Mutating a minibinder against a cupin domain-containing protein

The site on this cupin domain-containing protein from Sphaerimonospora thailandensis is mostly helical, with leucines and methionines lying among polar and charged side chains. A binder must cover the greasy groups without burying the polar ones unpaired. The structures and binding changes described here are a model's predictions, not observations.

Target sequence: MTAQSLPFAASERFHTHDLDEARAKAGDTFAPHGLHITERGARLDVHLNGVTCDRIGLYYVDYGAEIVLSSSEVESGFLVEIPLAGAAEVSCGREQIVTTPERASVLSPMPVPLSMRWRAGTPQLATLFDRPAIEAHLSQMLGRELRRPLVFSLGMDLTRPSARSWLSVVYMLRREAETNGAMLAQPLAVKQLEELLMTQLLLAQPNNYTPALLAEQPRVAPPT

Starting binder: DEEEEEDEDEERTSRLRPFFQKQLDRLLKAFKKQFGENGDDEELERFKEFLERLWKNVVEFLRR

Predicted structure:
Amino acid sequence: MTAQSLPFAASERFHTHDLDEARAKAGDTFAPHGLHITERGARLDVHLNGVTCDRIGLYYVDYGAEIVLSSSEVESGFLVEIPLAGAAEVSCGREQIVTTPERASVLSPMPVPLSMRWRAGTPQLATLFDRPAIEAHLSQMLGRELRRPLVFSLGMDLTRPSARSWLSVVYMLRREAETNGAMLAQPLAVKQLEELLMTQLLLAQPNNYTPALLAEQPRVAPPT
Amino acid sequence: DEEEEEDEDEERTSRLRPFFQKQLDRLLKAFKKQFGENGDDEELERFKEFLERLWKNVVEFLRR
Repeated sequence: MTAQSLPFAASERFHTHDLDEARAKAGDTFAPHGLHITERGARLDVHLNGVTCDRIGLYYVDYGAEIVLSSSEVESGFLVEIPLAGAAEVSCGREQIVTTPERASVLSPMPVPLSMRWRAGTPQLATLFDRPAIEAHLSQMLGRELRRPLVFSLGMDLTRPSARSWLSVVYMLRREAETNGAMLAQPLAVKQLEELLMTQLLLAQPNNYTPALLAEQPRVAPPT
Repeated sequence: DEEEEEDEDEERTSRLRPFFQKQLDRLLKAFKKQFGENGDDEELERFKEFLERLWKNVVEFLRR
């Protein structure tokens, strides 16, 4: 009942009951979008908390009511949204999924329509990856330039071992941010954690470069 | 001159093993300095175990 420590309580970005304020300020954090309450008479109670490191942001978002969020395209960076409870219906381009605490959504920046219905009681943890940063990191992993934009599959099965490994890095970073841990006071440590989180996401979630990441690399033969 | 270390199966070579090894080494180095200054060996051991679990996941990915 109390915000007895909503995630990132010490890092509140805004708290509002006003729909227009929520839309504008969440748009500033993620990307411009439409926002509507679906139930007449429902009362918004919007919390957005979180921290932005160098290349990755970690946020908690709850609207306190059922809402529909829409945009003509995905304009954000890469956004992973993990329901902490409840469920959300996500339509992105031709793909549609229902997210739960066991299935996240991964939104890739693309010129495709986005629509989300967050059911009542569906607070989410969001990780936002700067697009240039994660694409540069992928290029380093592959040892070559990307010829096409990175695109992830929309649904992320959080019960898979690789996804749970990624989550463990997310929760470690969250814990550091919430406790003002010693790692976050060191820029080099932050950089390494961000790179680890990007690596783990690229391995955990299928994407258009998964085959390249799996591909056999020619081995340089020793001189004979 | 350093040959890549592989398990008995040298049927595939991946850039990911050396990339991730280097990534983990840099992260561990940063944590060792922090934990050494605080004298917290138990935290360092838990962190090493965490990194070992992440390494196992890379190995599983490469076996696909």

The binder has 64 residues and two helices; every residue numbered above 64 belongs to the target. Each mutant is built on and compared with the reference, the best design so far.

1. Glutamate 10 to aspartate, leucine 16 to valine and glutamine 23 to methionine come first. Glu10 has no steady contact, Leu16 rests on target Met141 and Leu213, and Gln23 touches Leu196 while hydrogen-bonding to Thr199 and the Glu195 backbone. The predicted direction of binding is downward. Val16 trades Met141 for Leu203, and Met23 keeps its neighbours but loses both hydrogen bonds, a plausible cost.

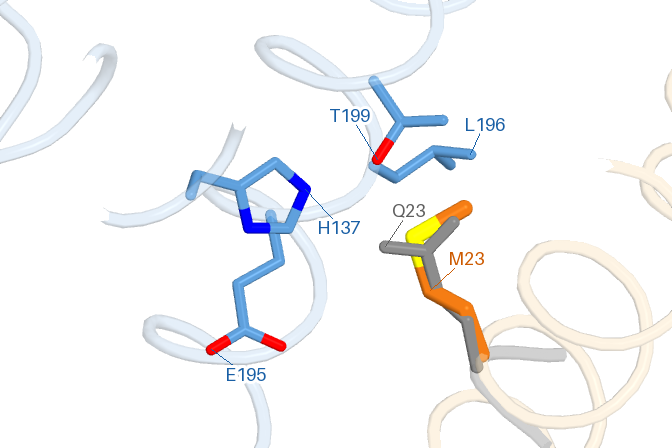
Glutamine 23 to methionine near target Glu195, Leu196 and Thr199, with the old side chain gray, the new orange and target residues blue. The close-ups each come from a single predicted structure, whose polar contacts are dashed; only those that persist from model to model count as bonds in the text.

2. This mutant combines leucine 27 to phenylalanine, phenylalanine 31 to leucine and asparagine 57 to aspartate. Leu27 lies against target Gln192, Leu193 and Leu196, Phe31 against Met183, and Asn57 against Ser165. If these mutations are applied, binding is predicted to go up. Phe27 additionally reaches Met172, Met183 and Ala189, Leu31 retains Met183, and Asp57 hydrogen-bonds to Ser165. The ring may fill a hydrophobic hollow better, though no mutation is isolated. All three enter the reference.

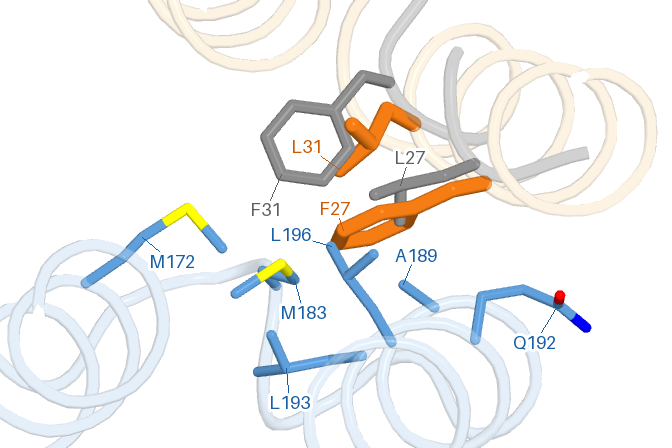
Leucine 27 to phenylalanine and phenylalanine 31 to leucine, with target Met172, Met183, Leu193 and Leu196.

3. Next come arginine 12 to isoleucine, leucine 31 to alanine and phenylalanine 47 to tryptophan. Arg12 grazes target Glu216 and Gln217, Leu31 contacts Met183, and Phe47 covers Met172, Glu176 and Met183. The model suggests a less potent binder. Ile12 has no steady partner, Ala31 scarcely reaches Met183, and Trp47 finds no new ones. Phe27 also loses Met172 and Ala189, so looser packing may contribute.

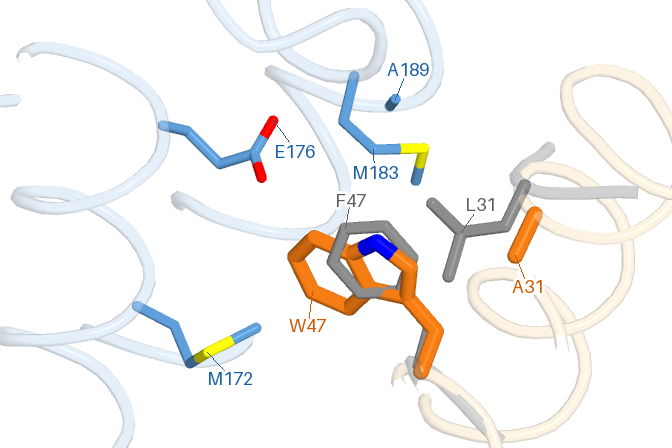
Phenylalanine 47 to tryptophan and leucine 31 to alanine, with target Met172, Glu176 and Met183.

4. Arginine 12 to glutamine joins phenylalanine 27 to aspartate and leucine 62 to phenylalanine. Phe27 sits amid target Met172, Met183, Leu193 and Leu196, while Arg12 brushes Glu216 and Leu62 brushes Leu214. The computed verdict is strongly detrimental. The model cannot place this binder reliably; the cost of burying a carboxylate at 27 is the likeliest explanation.

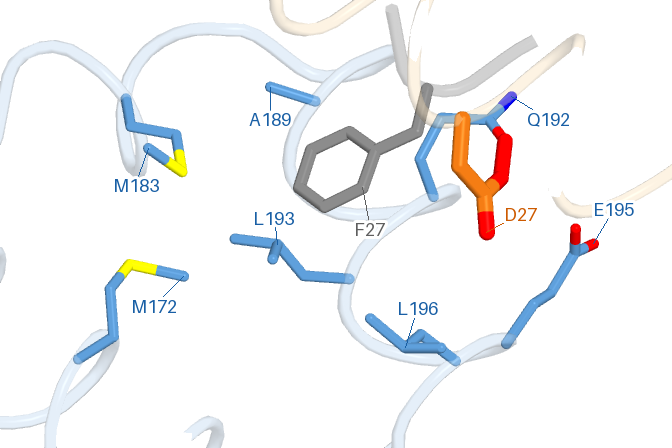
Phenylalanine 27 to aspartate, with target Met172, Met183, Leu193 and Leu196.

5. The mutations are arginine 12 to asparagine, arginine 15 to glutamate and phenylalanine 27 to asparagine. Both arginines skim target Gln217, and Phe27 occupies its hydrophobic hollow. The mutant is predicted to be far less able to bind. Again no trustworthy complex emerges. Even an uncharged polar group may be unsuitable at 27, although the lost arginines confound the comparison.

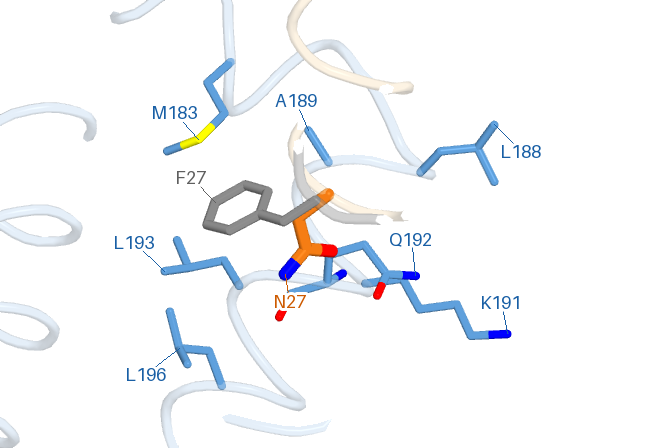
Phenylalanine 27 to asparagine, laid onto the reference pose near target Met183, Leu193 and Leu196.

6. Arginine 15 to tryptophan accompanies phenylalanine 47 to tyrosine and phenylalanine 50 to methionine. Arg15 skims target Gln217, Phe47 covers Met172, Glu176 and Met183, and Phe50 spans Ser168, Val169 and Met172. Once these are adopted, the modelled binder holds much more loosely. Trp15 gains Met141 and Leu213, and Tyr47 hydrogen-bonds to Arg175 and Glu176. However, Met50 keeps only Met172, and binder Phe19 loses His137 and Gln140; these losses may outweigh the gains.

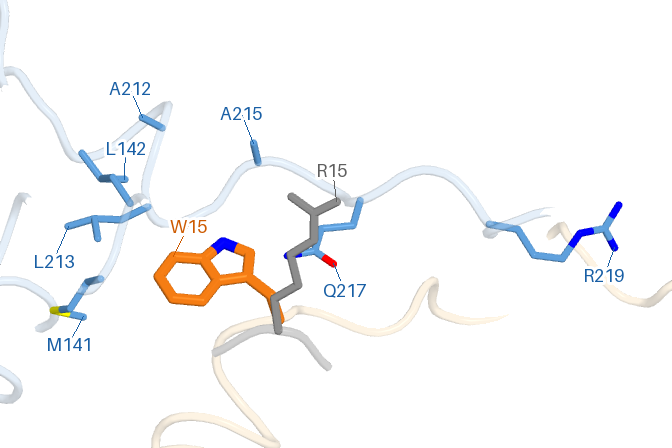
Arginine 15 to tryptophan, with target Met141, Leu142, Leu213 and Gln217.

7. Phenylalanine 50 to tyrosine alters only the ring spanning target Ser168, Val169 and Met172. Predicted binding heads sharply downward. The binder shifts, Tyr50 loses Ser168, and Phe27 slips off Met172 and Ala189. Probably the snug site cannot accommodate an added hydroxyl.

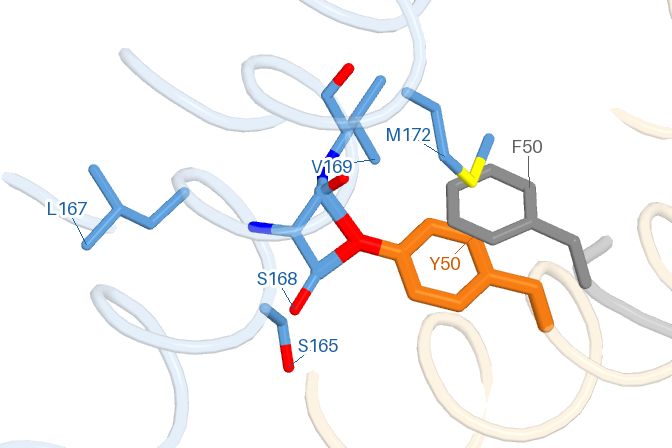
Phenylalanine 50 to tyrosine, with target Ser168, Val169 and Met172.

8. Asparagine 38 to isoleucine changes a residue in the binder's first helix with no steady target contact. If it is applied, binding is expected to rise. Ile38 only grazes target Ala182, while Phe20 loses Thr199 and Phe27 loses Met183, so the contacts do not explain the gain. This mutant becomes the reference.

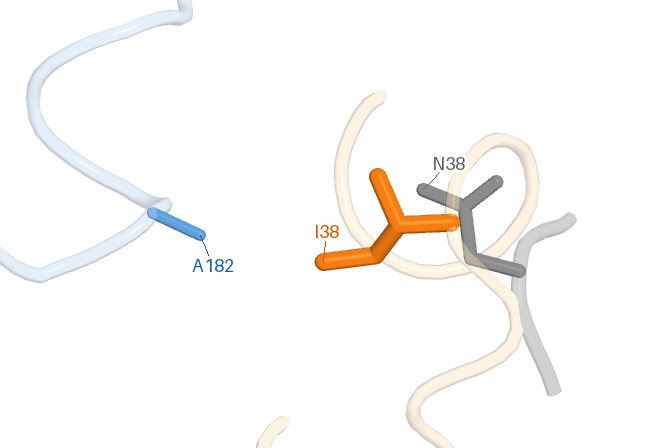
Asparagine 38 to isoleucine beside target Ala182.

9. This mutant carries phenylalanine 47 to tyrosine, phenylalanine 50 to isoleucine and leucine 54 to alanine. Both rings touch target Met172, and Leu54 contacts Ser165, Val169, Leu196 and Gln200. Together they are predicted to render the binder far less potent. The pose moves and, although Tyr47 hydrogen-bonds to Glu176, neither Ile50 nor Ala54 reaches Val169. The smaller side chains probably leave this surface underfilled.

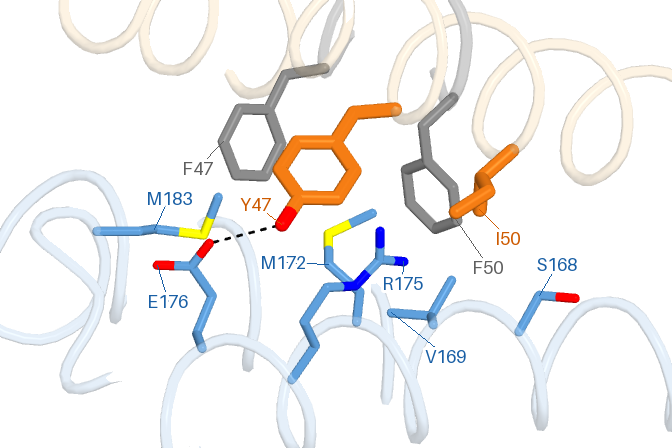
Phenylalanine 47 to tyrosine and phenylalanine 50 to isoleucine, with target Val169, Met172 and Glu176.

10. Arginine 12 to isoleucine is tested alone. In the present reference, this loop arginine forms a salt bridge with target Glu216. The model judges the mutation detrimental. Ile12 makes no lasting contact, suggesting that the charge pair is useful.

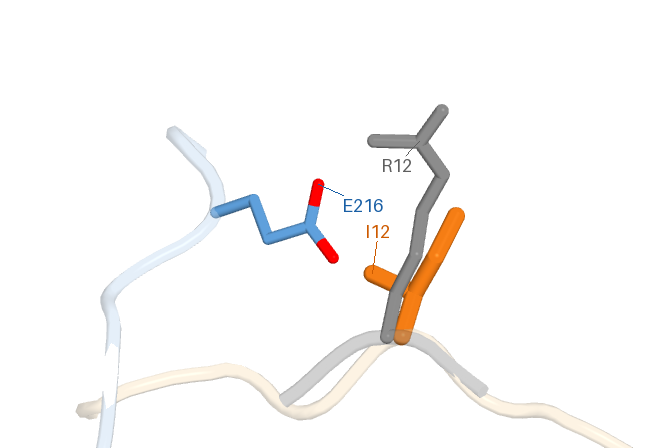
Arginine 12 to isoleucine near target Glu216.

11. Glutamate 43 to lysine reverses a charge that pairs with target Arg175 but lies close to Glu176. The mutant is expected to be much less able to bind. Lys43 pairs with Glu176 instead, yet the binder shifts, Arg46 leaves Arg175 and Gln34 loses its packing against Ala182. The two salt bridges are apparently not interchangeable, perhaps because Arg175 now faces both Lys43 and Arg46.

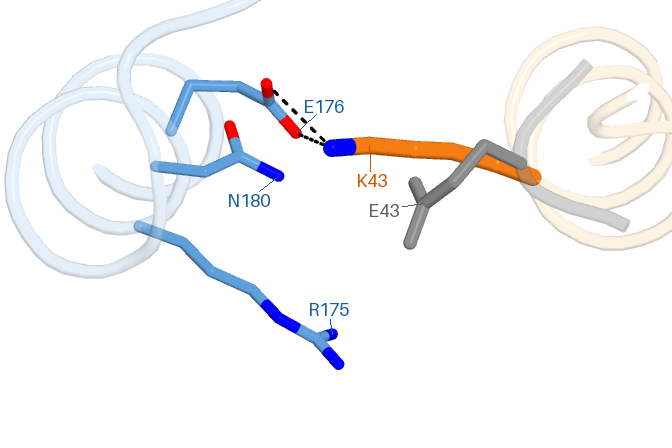
Glutamate 43 to lysine, with target Arg175 and Glu176.

12. Phenylalanine 35 to tyrosine is combined with glutamate 43 to lysine and leucine 54 to alanine. Phe35 rests on target Ala182 and Met183, Glu43 pairs with Arg175, and Leu54 contacts Val169 and Leu196. With these in place, predicted binding is far looser. No dependable pose results. The charge reversal, already damaging alone, could account for much of this.

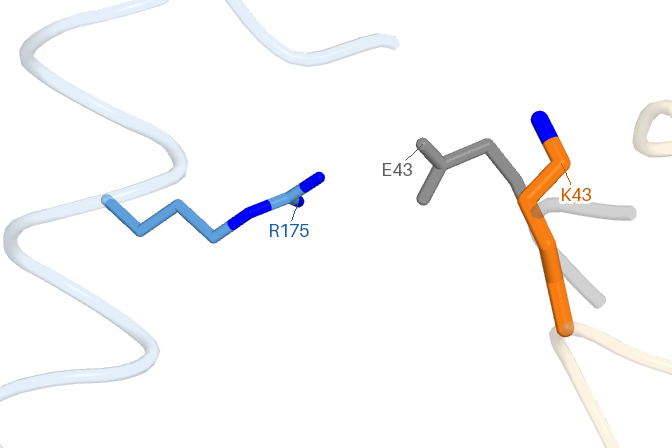
Glutamate 43 to lysine, laid onto the reference pose near target Arg175.

13. Aspartate 9 to alanine removes a loop charge that has no steady target partner. Predicted binding moves in neither direction. Ala9 likewise stays clear of the target, which probably explains the indifference, and the reference stands.

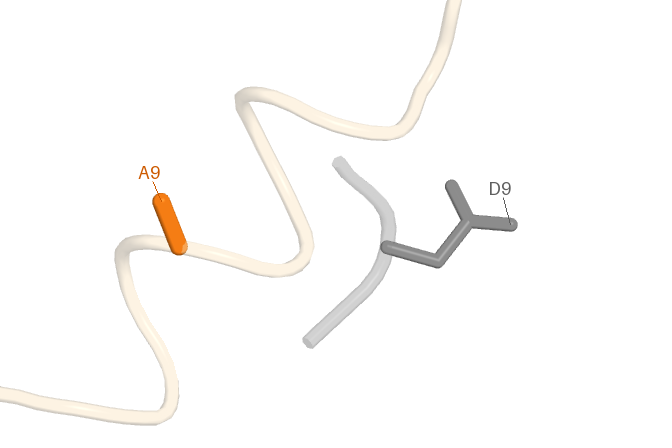
Aspartate 9 to alanine, with the old binder laid onto the new pose and no target residue close enough to draw.

14. Leucine 16 to methionine comes with phenylalanine 35 to tyrosine and phenylalanine 47 to tyrosine. Leu16 touches target Met141 and Leu213, and both rings touch Met183. If these are applied, computed binding stays about flat. Met16 keeps both partners. Both tyrosines hydrogen-bond to Glu176, and Tyr35 also to the Met183 backbone, but binder Arg46 loses its salt bridge to Glu176. Gains and losses may cancel, and the mutations are not kept.

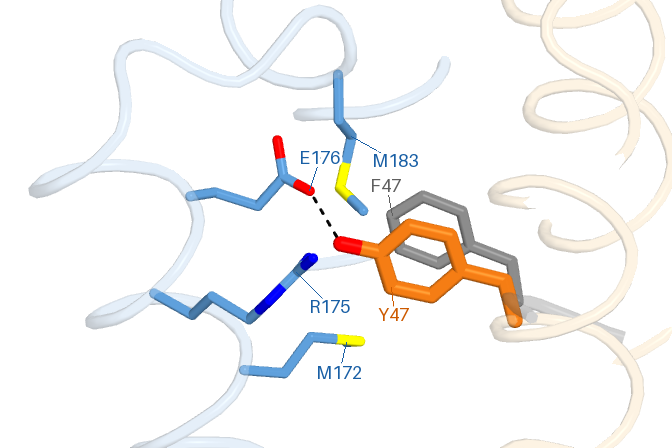
Phenylalanine 47 to tyrosine, with target Met172, Arg175, Glu176 and Met183.

15. Phenylalanine 47 to tyrosine now stands alone, modifying the ring against target Met172, Glu176 and Met183. The model leaves the binder about equally potent. Tyr47 preserves this packing and hydrogen-bonds to Glu176, while the Arg46 salt bridge disappears again, so one polar interaction seems to replace another. The reference keeps Phe47. This result also points suspicion at the accompanying mutations in mutants 6 and 9.

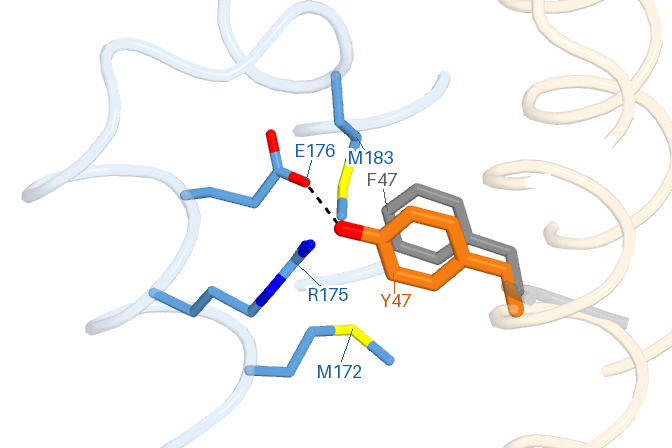
Phenylalanine 47 to tyrosine alone, with target Met172, Glu176 and Met183.

16. The mutations are phenylalanine 19 to glycine, glutamine 34 to serine and leucine 54 to glutamine. Phe19 covers target His137, Gln140 and Met141, Gln34 hydrogen-bonds to the Ala182 backbone, and Leu54 contacts Val169 and Leu196. The predicted effect is severely detrimental. No reliable complex is found. Lost packing, a helix-weakening glycine and an amide against nonpolar surface could each contribute.

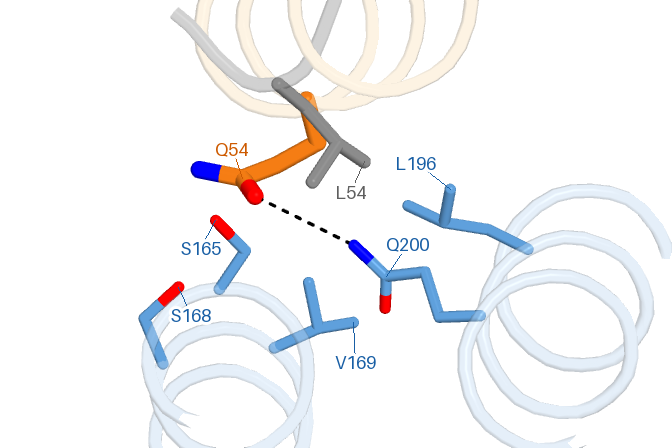
Leucine 54 to glutamine, with target Ser165, Val169, Leu196 and Gln200.

17. Phenylalanine 61 to leucine shrinks a side chain touching target Ser162 and Leu203. The mutant is predicted to bind about as well as the reference. Leu61 retains both contacts, so aromaticity appears unnecessary here. The reference is unchanged.

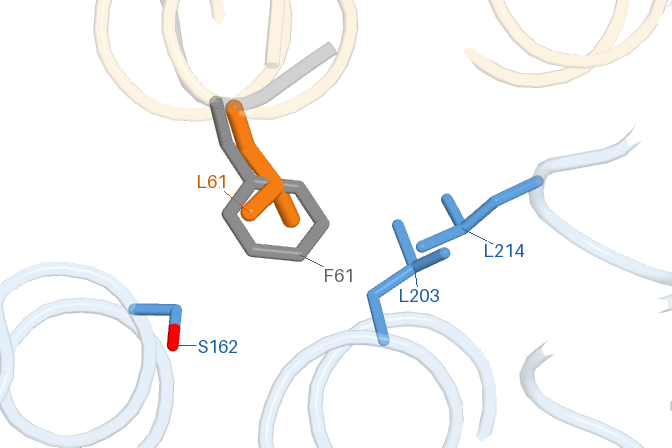
Phenylalanine 61 to leucine, with target Ser162, Leu203 and Leu214.

The best design is mutant 8, carrying Phe27, Leu31, Ile38 and Asp57. It is predicted to bind far better than the start, with a confidently modelled interface.

Final binder: DEEEEEDEDEERTSRLRPFFQKQLDRFLKALKKQFGEIGDDEELERFKEFLERLWKDVVEFLRR

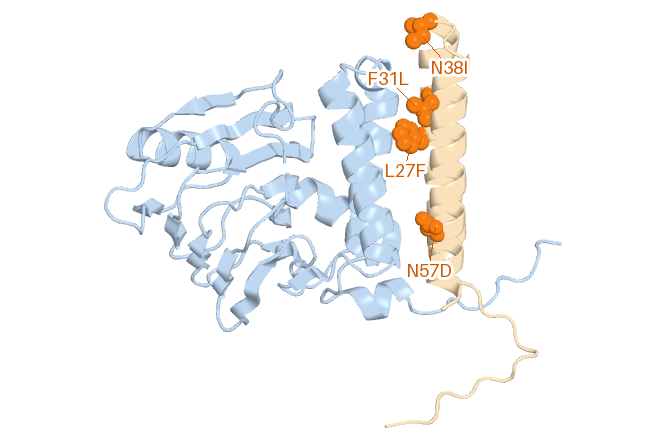
The final complex, with the target pale blue, the binder pale orange and side chains that differ from the start as orange spheres.

For this target, the predictions favor a hydrophobic centre: binder Phe27 against target Leu193 and Leu196, Phe50 against Val169 and Met172, and Leu54 against Val169 and Leu196, flanked by Leu16 and Phe19 on Met141 and Leu31 on Met183. Of these, only position 50 is tested alone. Around the centre they favor Arg12 for target Glu216, Glu43 for Arg175, the hydrogen bonds of Gln23 and, for unclear reasons, Ile38. Position 47 accepts phenylalanine or tyrosine, and 61 phenylalanine or leucine. They argue against tyrosine at 50, lysine at 43 and isoleucine at 12 and, less directly, against polar residues at 27 and smaller or polar ones at 54.